The target is a CRM domain-containing protein from Methanocella.

Target sequence: METKRILELRGQAAKIEASTHVGKNGVTPSLIDELKRQLKDNKLIKVKLLKSAVEAMPREELAKELAEKTRSELIEVKGNTVVLFKR

Starting antibody Fv, with its heavy (H:) and light (L:) chains each numbered sequentially: VH: QVQLVQSGAEVKKPGASVKVSCKASGYTFTKAAMHWVRQAPGQGLEWMGRIYPRSGITKYAPRLQDRVTMTRDTSTSTVYMELSSLRSEDTAVYYCARQIYPKNPTEPEYFYWGQGTTVTVSS VL: DVVMTQSPLSLPVTLGQPASISCKSSQSLFLPGLGNFVNWFQQRPGQSPRRLIYKASIRDSGVPDRFSGSGSGTDFTLKISRVEAEDVGVYYCMQDLQPPWTFGQGTRLEIK

A model of the two together, with the target as the first chain:
């Protein structure tokens, strides 16, 4: 993915709100199924990492696992939010 | 100070299984993954998998996923790696390793290796 | 799997001279917000590996400042500004962006 496209997606992500949270149970199969449905519908989504999730698993590992298991691209990690994109 | 102490050397026959332990100290056992990496004699490094000790959730290298099992015992701060159906090409030094991320992103990350466990598979 | 390709595989260096090791990945290792997921390890003869560099360019604790890392995306370099006798060993790059972690083939550094 080109740098210009990534910057465009980050700009779009600034205007969307997180609709899904990752809690103390981390990255679960049901969470992944829900995120896949959202990515199919909206291509670009924002996910909130709750304090309990970050305490159980590092933010960086959570973000990598989310992108891998949803087969999406990790566009941004900012604070405790993760932006995913699937074409 | 963080230490990863592994169990002693093993000699096994083909077809057997081996279970190597890695005991962690000096850092909260449940807050970081434990990884396993092996090195055949004179060869490079191969990642085998990881376990998150709090949840027990694992991820294994695809080449090994049918033969490797990782477990933990939180009461003894110990992770175990078991490799079954051993072959001569499984002869290697087996390392546990731990990558520790800071709570504050301005603080350093840490990476620790165990001392290694030699497993020899021979007829 | 992400393929990590090191060059050179053998690196004879005169004491006090610079050394440079290249590592190229089969795909970008950059994650926005998190950086480049490239690590450099040193393995001295008979010892466990030791991390020198993480996130492509950050020196690990206790690593001498003669070691530096650079690069982004798919092209990464480890440099030693002035090689010392204690630097003899094998150097590995590794990506930890996505499992499986994958290592380069190793570069054997020797004093000539």
């Amino acid at each position: 993915m080109e740098t210009k496209r990534i910057l465009e997606l980050r700009g779009q992500a600034a205007k969307i709100e997180a609709s899904t949270h990752v809690g103390k149970n981390g990255v679960t199969p049901s969470l992944i199924d829900e995120l896949k449905r959202q990515l199919k519908d909206n291509k670009l989504i924002k996910v909130k990492l709750l304090k309990s999730a970050v305490e159980a698993m590092p933010r960086e590992e959570l973000a990598k696992e989310l992108a891998e298991k949803t087969r999406s691209e990790l566009i941004e990690v900012k604070g405790n939010t993760v932006v995913l994109f699937k074409r | 100070q963080v230490q990863l102490v592994q169990s002693g050397a093993e000699v096994k026959k083909p077809g057997a299984s081996v279970k190597v332990s890695c005991k962690a100290s000096g850092y909260t056992f449940t807050k970081a993954a434990m990884h396993w990496v092996r090195q055949a004699p004179g060869q490079g490094l191969e990642w085998m998998g990881r376990i998150y000790p709090r949840s027990g959730i694992t991820k294994y290298a695809p080449r090994l996923q049918d033969r490797v099992t990782m477990t933990r015992d939180t009461s003894t701060s110990t992770v175990y790696m078991e490799l079954s159906s051993l072959r001569s090409e499984d002869t290697a030094v087996y390392y546990c390793a731990r990558q520790i991320y800071p709570k504050n992103p301005t603080e350093p990350e840490y990476f620790y290796w165990g001392q290694g466990t030699t497993v020899t598979v021979s007829s | 799997d992400v393929v990590m390709t090191q060059s050179p595989l053998s690196l004879p260096v005169t004491l006090g001279q610079p050394a440079s090791i290249s590592c190229k990945s089969s795909q970008s290792l950059f994650l926005p917000g998190l950086g480049n997921f490239v690590n450099w390890f040193q393995q001295r003869p008979g010892q466990s590996p030791r991390r020198l560099i993480y996130k492509a360019s950050i020196r690990d604790s206790g690593v001498p400042d003669r070691f530096s890392g650079s690069g982004s995306g798919t092209d990464f370099t480890l440099k030693i500004s002035r090689v010392e006798a204690e630097d003899v060993g094998v150097y590995y790059c590794m990506q930890d962006l996505q499992p499986p972690w994958t290592f380069g083939q190793g570069t054997r550094l020797e004093i000539k």

Every structure and binding outcome described here is a computed prediction, not a measurement.

Trial 1 is L:Pro32Ile + L:Leu34Phe, both in CDR-L1. The proline rests against the target's Ile75, and the leucine against Glu60 and Val77 (target residues carry no prefix). Predicted affinity is about unchanged, so the starting design remains the incumbent, the best so far. The pose shifts: L:Ile32 meets Glu73 and makes a backbone hydrogen bond with Leu74, while L:Phe34 lies against Lys64 and Leu74. Losses, including the salt bridge from L:Lys55 to Glu60, may offset the gains.

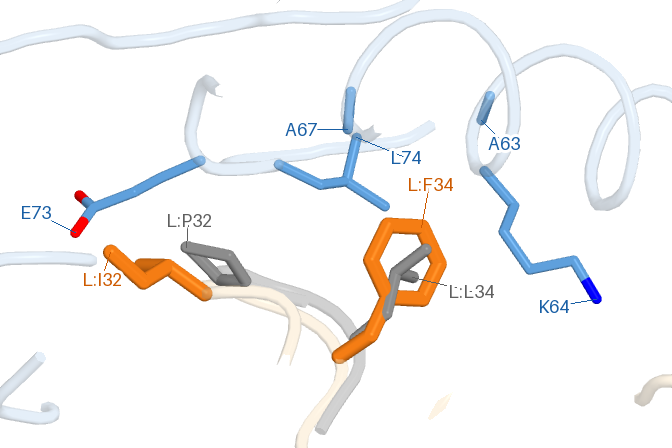
L:Pro32Ile + L:Leu34Phe near Lys64, Glu73 and Leu74, with the old binder laid onto the new pose, old side chains gray, new ones orange and target residues blue. The close-ups each come from a single predicted structure, whose polar contacts are dashed; a bond that most other predictions lack is treated as absent in the text.

Trial 2, H:Tyr101Gly, removes a CDR-H3 ring that touches Pro58, Glu60 and Glu61 and hydrogen-bonds to Glu61. The calculation disfavors it. No reliable pose emerges, plausibly because glycine both empties that space and loosens the loop.

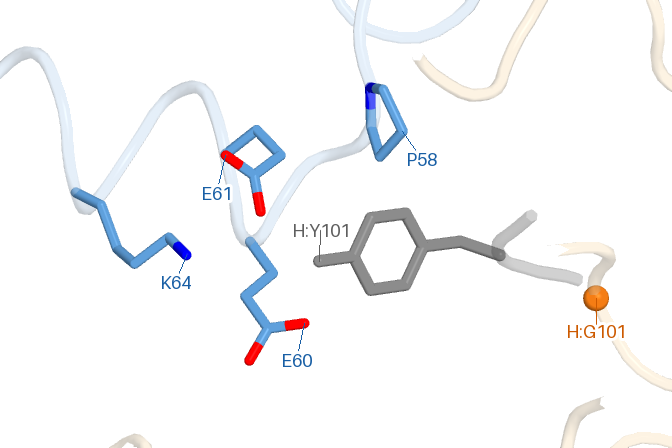
H:Tyr101Gly with Pro58, Glu60, Glu61 and Lys64.

Trial 3 is L:Gly33Glu, at a CDR-L1 glycine that only grazes Arg10 and Val77. Predicted affinity falls sharply. The complex cannot be modelled with confidence, so any reason is tentative, but a long, charged side chain may not fit so near the target's strand.

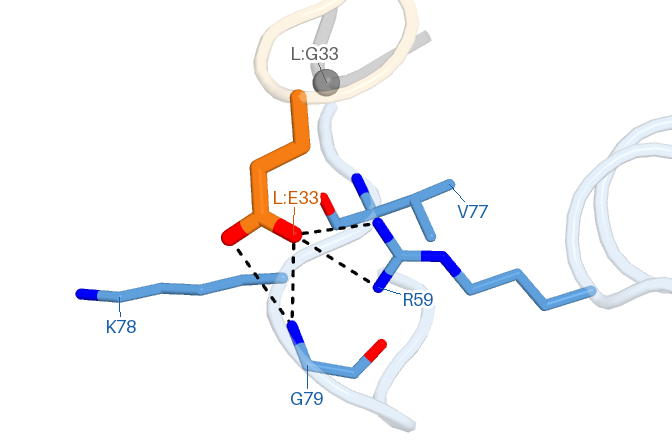
L:Gly33Glu with Arg59, Val77, Lys78 and Gly79.

Trial 4 combines H:Glu109Ile + L:Leu97Tyr. The CDR-H3 glutamate sits near the like-charged Glu60, and the CDR-L3 leucine brushes Lys64. This variant is expected to be a weaker binder. Relieving charge repulsion sounds helpful, but with paired mutations and no dependable pose, neither can be singled out for blame.

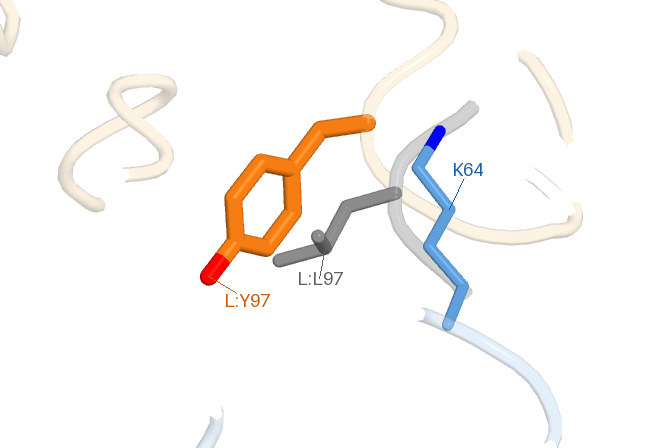
L:Leu97Tyr beside Lys64.

Trial 5 makes L:Pro32Ile alone, replacing the proline that leans on Ile75. Predicted affinity rises greatly, and this becomes the incumbent. The isoleucine nestles among Met1, Ile6, Leu74 and Ile75, and burying a branched side chain in that hydrophobic patch probably drives the gain. Elsewhere, H:Ser55 gains a hydrogen bond to the Ala56 backbone, while H:Tyr101 lets go of Glu60 and Glu61. In hindsight, L:Leu34Phe seems to have cancelled the benefit in trial 1.

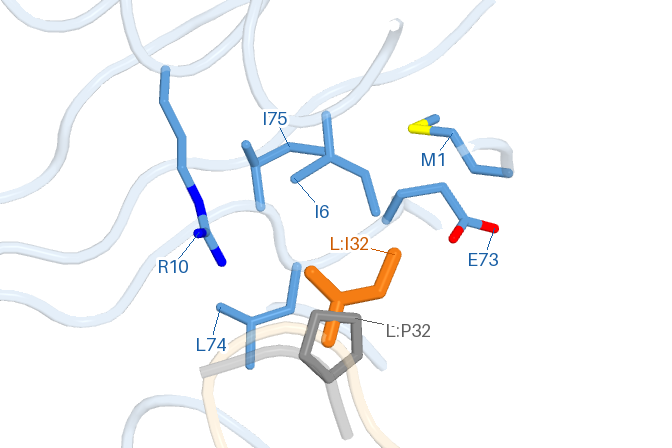
L:Pro32Ile among Met1, Ile6, Leu74 and Ile75, with the old binder laid onto the new pose.

Trial 6 is H:Tyr52Phe + H:Pro105Leu. The CDR-H2 tyrosine lies against Met57 and Pro58, and the CDR-H3 proline hardly reaches Arg59. The pair is favored by the calculation and carried forward. H:Phe52 keeps both neighbors and adds Glu61, H:Leu105 reaches Val77, H:Ile57 meets Met57, and H:Tyr101 recovers its hydrogen bond to Glu61. Better nonpolar packing is a likely cause, though the credit cannot be divided between the mutations.

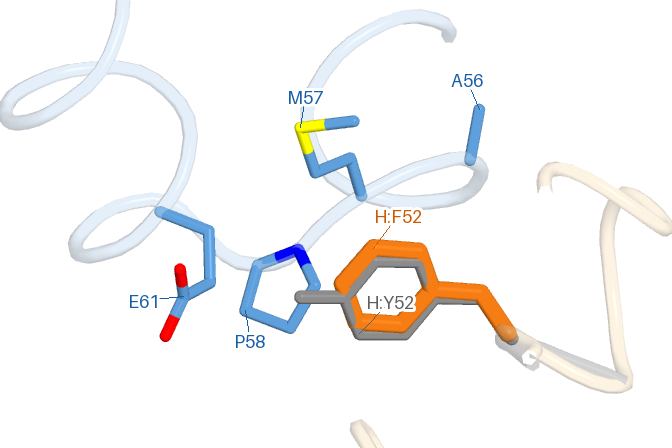
H:Tyr52Phe with Ala56, Met57, Pro58 and Glu61.

Trial 7 applies L:Leu34Phe to a leucine that now touches Glu60, Leu74 and Val77. The variant is predicted to bind far more weakly. The ring merely skims Glu60, and nearby L:Ile32 loses Met1 and Leu74. Phenylalanine is hydrophobic too, but it appears too bulky to sit here without disturbing the loop.

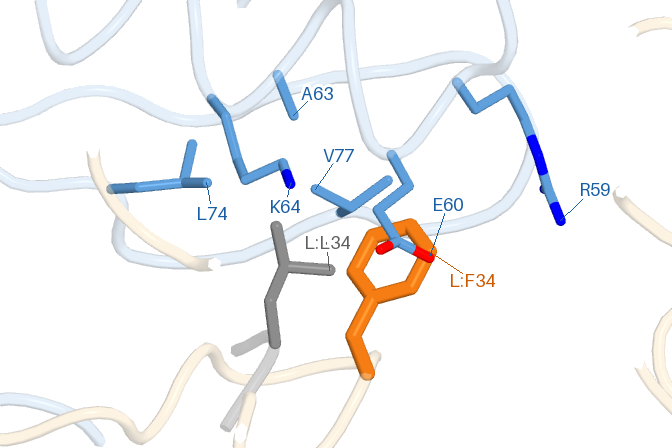
L:Leu34Phe with Glu60, Lys64, Leu74 and Val77.

Trial 8, L:Phe37Tyr, adds a hydroxyl to a CDR-L1 ring lying against Glu60 and Lys64. It is inferior by the score. The tyrosine keeps both contacts and even hydrogen-bonds to Glu60, while H:Tyr101 slips off that residue. Perhaps the new bond does not repay the cost of stripping water from the polar groups.

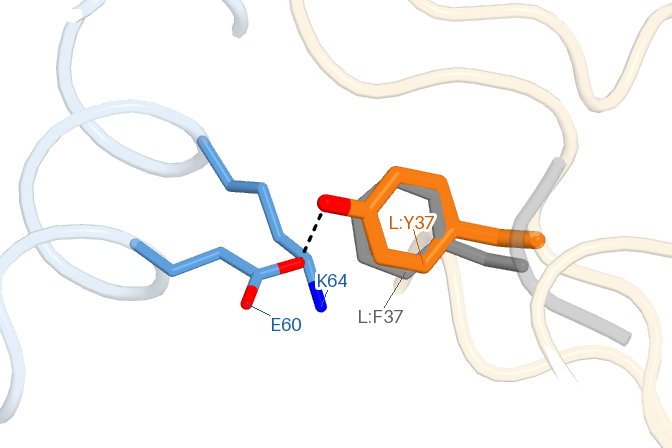
L:Phe37Tyr beside Glu60 and Lys64.

Trial 9 is L:Leu34Lys + L:Phe37Thr, replacing residues that together cover Glu60, Lys64, Leu74 and Val77. Predicted affinity falls steeply. Neither new side chain holds a lasting contact, and the salt bridge from L:Lys55 to Glu60 disappears. A lysine near Glu60 looks attractive on paper, but this surface seems to need nonpolar cover more.

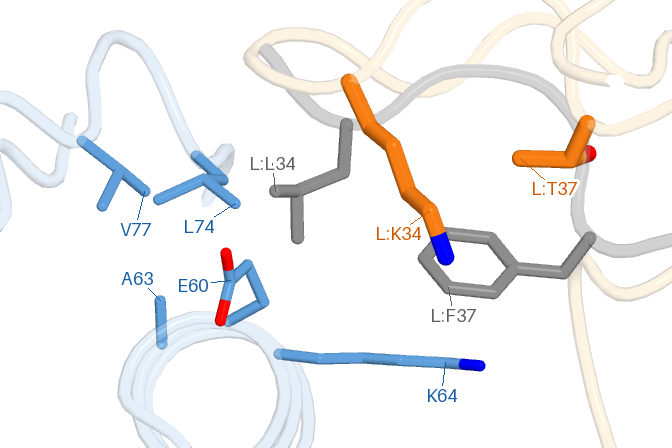
L:Leu34Lys + L:Phe37Thr with Glu60, Lys64, Leu74 and Val77.

Trial 10 pairs H:Ser55Trp + L:Phe37Tyr. The CDR-H2 serine touches Ala56 and hydrogen-bonds to its backbone, and the phenylalanine lies on Glu60 and Lys64. The calculation strongly disfavors the pair. L:Tyr37 behaves as before, H:Trp55 touches Ala56 without the hydrogen bond, and H:Arg54 loses Glu55. Since the drop exceeds that of trial 8, replacing the serine probably adds its own penalty.

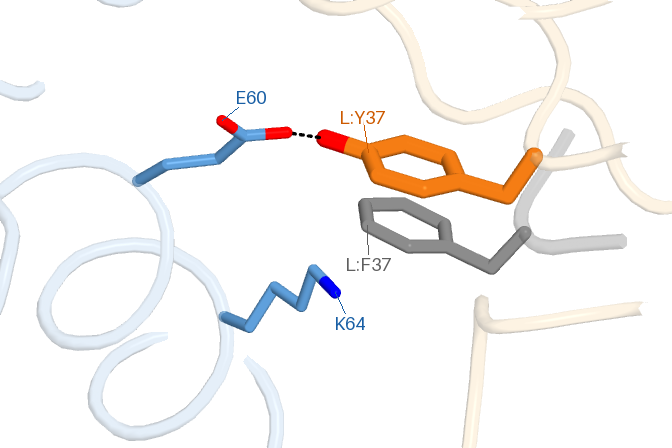
The L:Phe37Tyr mutation of trial 10, with Glu60 and Lys64.

Trial 11, H:Tyr101Leu, changes the tyrosine that spans Pro58, Glu60 and Glu61. The result is expected to be a much weaker binder. Leucine retains Pro58 and Glu60 but loses Glu61, hydrogen bond included. The backbone hydrogen bond between H:Lys103 and Arg59 also goes, as does some CDR-L1 packing. Together with trial 2, this suggests that tyrosine's reach and shape help seat the wider interface.

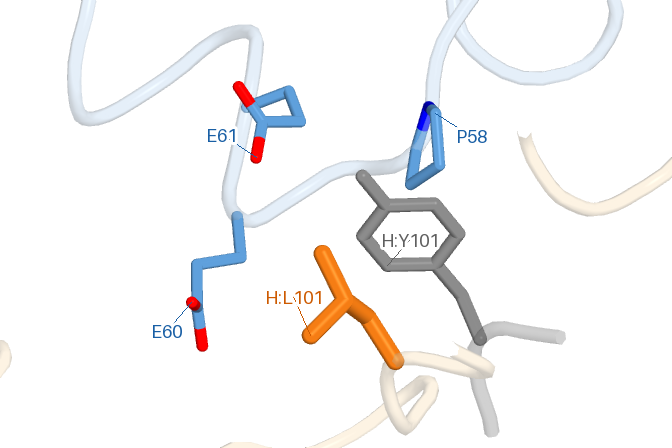
H:Tyr101Leu with Pro58, Glu60 and Glu61.

Trial 12 is H:Leu105Phe, enlarging the residue that touches Val77. Predicted affinity holds about level, and the incumbent stays. The ring keeps Val77 and adds Arg59 and Glu60, while H:Tyr101 loses Glu60. There seems to be room here, but extra contact need not mean extra benefit.

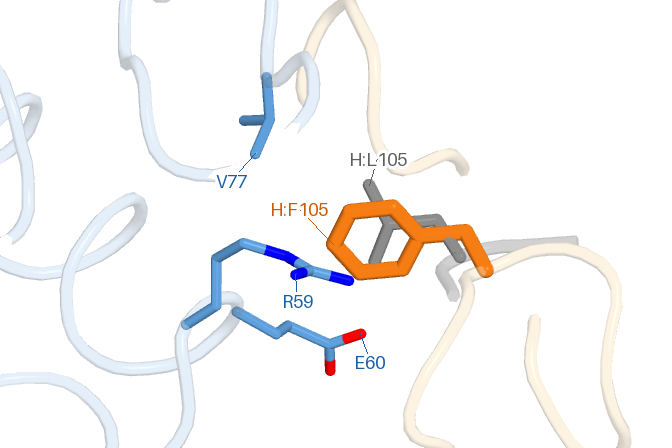
H:Leu105Phe with Arg59, Glu60 and Val77.

Trial 13, L:Asp96Thr, alters a CDR-L3 residue whose backbone hydrogen-bonds to Lys64. The calculation has no real preference, so the aspartate stays. Threonine makes the same bond, as is reasonable for an interaction that uses the main chain.

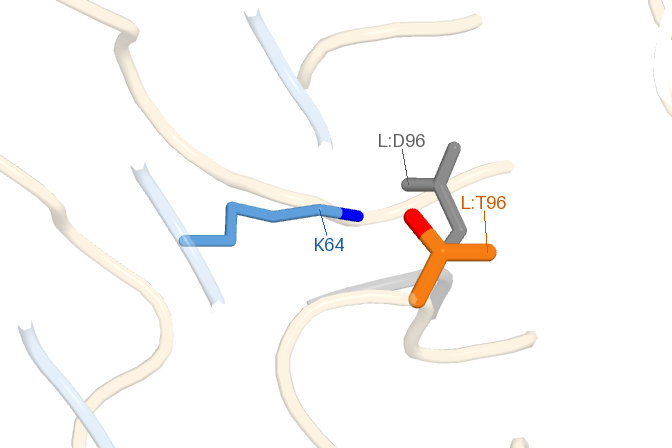
L:Asp96Thr beside Lys64.

Trial 14 is H:Ser55Lys + L:Phe37Tyr, again changing the serine bonded to Ala56 and the ring on Glu60 and Lys64. It is far inferior by the score. L:Tyr37 bonds to Glu60 once more, H:Lys55 touches Ala56 without a hydrogen bond, and H:Ile57 loses Met57. That lysine and tryptophan fare alike points to serine's small size and hydroxyl as the useful features.

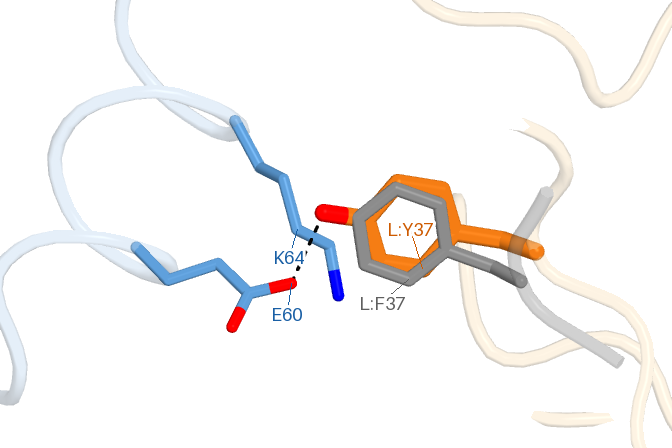
The L:Phe37Tyr mutation of trial 14, with Glu60 and Lys64.

Trial 15, H:Arg54Lys, swaps a CDR-H2 arginine that rests against Glu55. The variant is predicted to bind about as tightly, and the incumbent stands. Lysine keeps the positive charge but scarcely reaches Glu55, suggesting that close packing here contributes little.

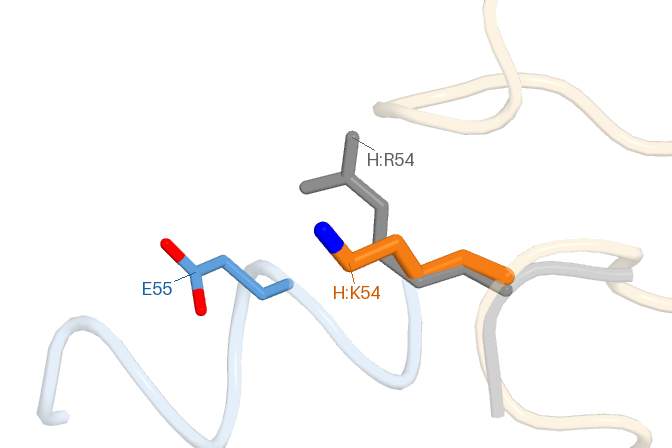
H:Arg54Lys beside Glu55.

Trial 16 is L:Leu31Phe, at a CDR-L1 leucine touching Lys64 and Leu74. Predicted affinity falls a long way. The ring keeps both and extends to Ala67 and Glu68, but L:Ile32 loses Met1 and Leu74. As in trial 7, a bulkier neighbor seems to pry the isoleucine from its patch.

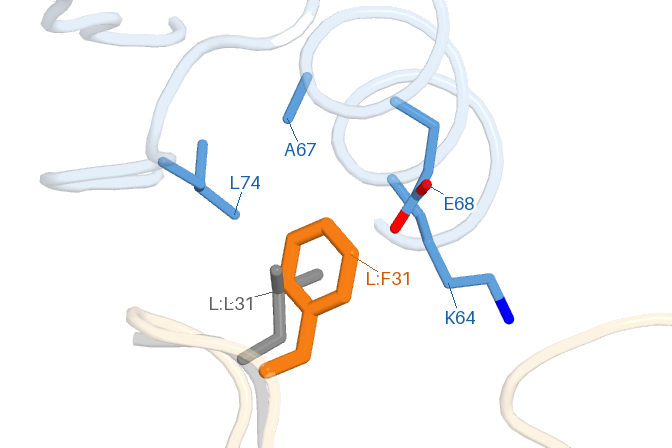
L:Leu31Phe with Lys64, Ala67, Glu68 and Leu74.

Trial 17, L:Phe37Asp, puts an acid in place of the ring on Glu60 and Lys64. It is predicted to bind more weakly. Aspartate forms a salt bridge with Lys64 but gives up the ring's packing. Glutamate and lysine have nonpolar stems, and covering them appears more valuable here than pairing with a charged tip.

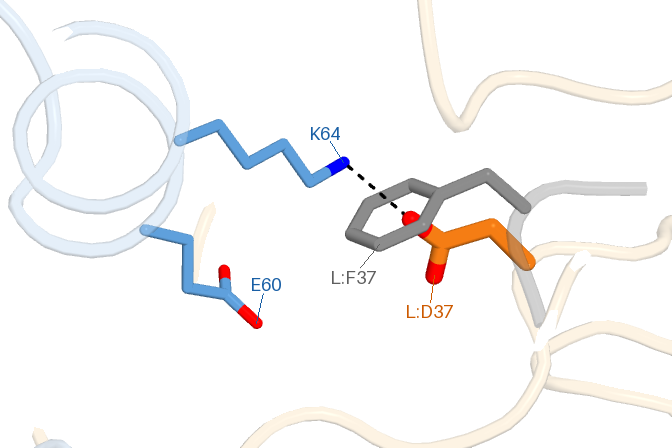
L:Phe37Asp beside Glu60 and Lys64.

Trial 18 is L:Gly33Ala, adding a methyl group where glycine only brushes Arg10. The calculation favors it, and it becomes the incumbent. Alanine touches Leu74 and Glu76 and forms a backbone-to-backbone hydrogen bond with Leu74. Meanwhile L:Ile32 trades Leu74 for Glu73, and L:Leu34 leaves Glu60. A methyl probably fits where glutamate could not, and may steady the loop against the strand.

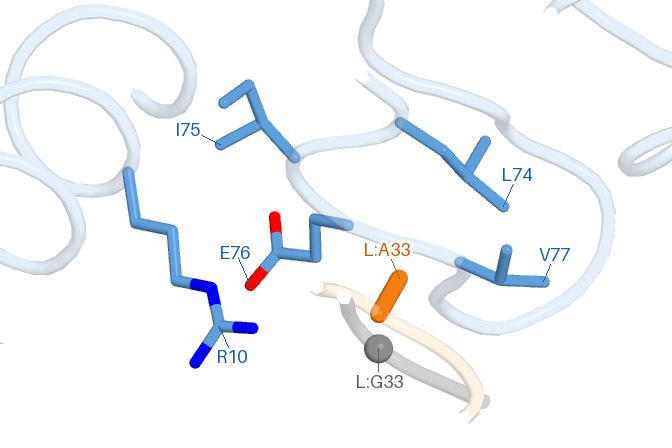
L:Gly33Ala with Arg10, Leu74, Ile75, Glu76 and Val77.

The best design overall carries H:Tyr52Phe + H:Pro105Leu + L:Pro32Ile + L:Gly33Ala. It is predicted to bind far more tightly than the start, and its interface is modelled with confidence.

Its sequence is: VH: QVQLVQSGAEVKKPGASVKVSCKASGYTFTKAAMHWVRQAPGQGLEWMGRIFPRSGITKYAPRLQDRVTMTRDTSTSTVYMELSSLRSEDTAVYYCARQIYPKNLTEPEYFYWGQGTTVTVSS VL: DVVMTQSPLSLPVTLGQPASISCKSSQSLFLIALGNFVNWFQQRPGQSPRRLIYKASIRDSGVPDRFSGSGSGTDFTLKISRVEAEDVGVYYCMQDLQPPWTFGQGTRLEIK

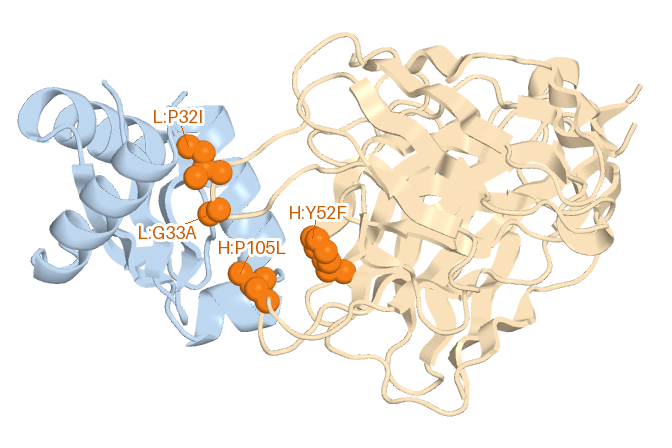
The whole final complex, with the target pale blue, the binder pale orange and side chains that differ from the start as orange spheres.

Against this target, the predictions favor a closely fitted, nonpolar CDR-L1 along the strand from Glu73 to Val77. That means isoleucine at L:32 reaching Met1, Ile6 and Ile75, a small alanine at L:33 bonding to the Leu74 backbone, and leucines at L:31 and L:34. On the helix bearing Glu60, Glu61 and Lys64, they favor aromatic rings, specifically phenylalanine at L:37 and tyrosine at H:101, alongside the salt bridge from L:Lys55.

Near Ala56, the predictions favor a small hydrogen-bonding serine at H:55. H:Phe52 over Met57 and Pro58 and H:Leu105 on Val77 are supported as a pair. There is some freedom, since lysine at H:54, phenylalanine at H:105 and threonine at L:96 each make little computed difference.

The calculations argue against phenylalanine at L:31 or L:34, glutamate at L:33, polar replacements at L:37, smaller residues at H:101 and, probably, large ones at H:55. A new hydrogen bond, salt bridge or broader contact is not enough by itself to raise predicted affinity, particularly when it disturbs packing that is already there.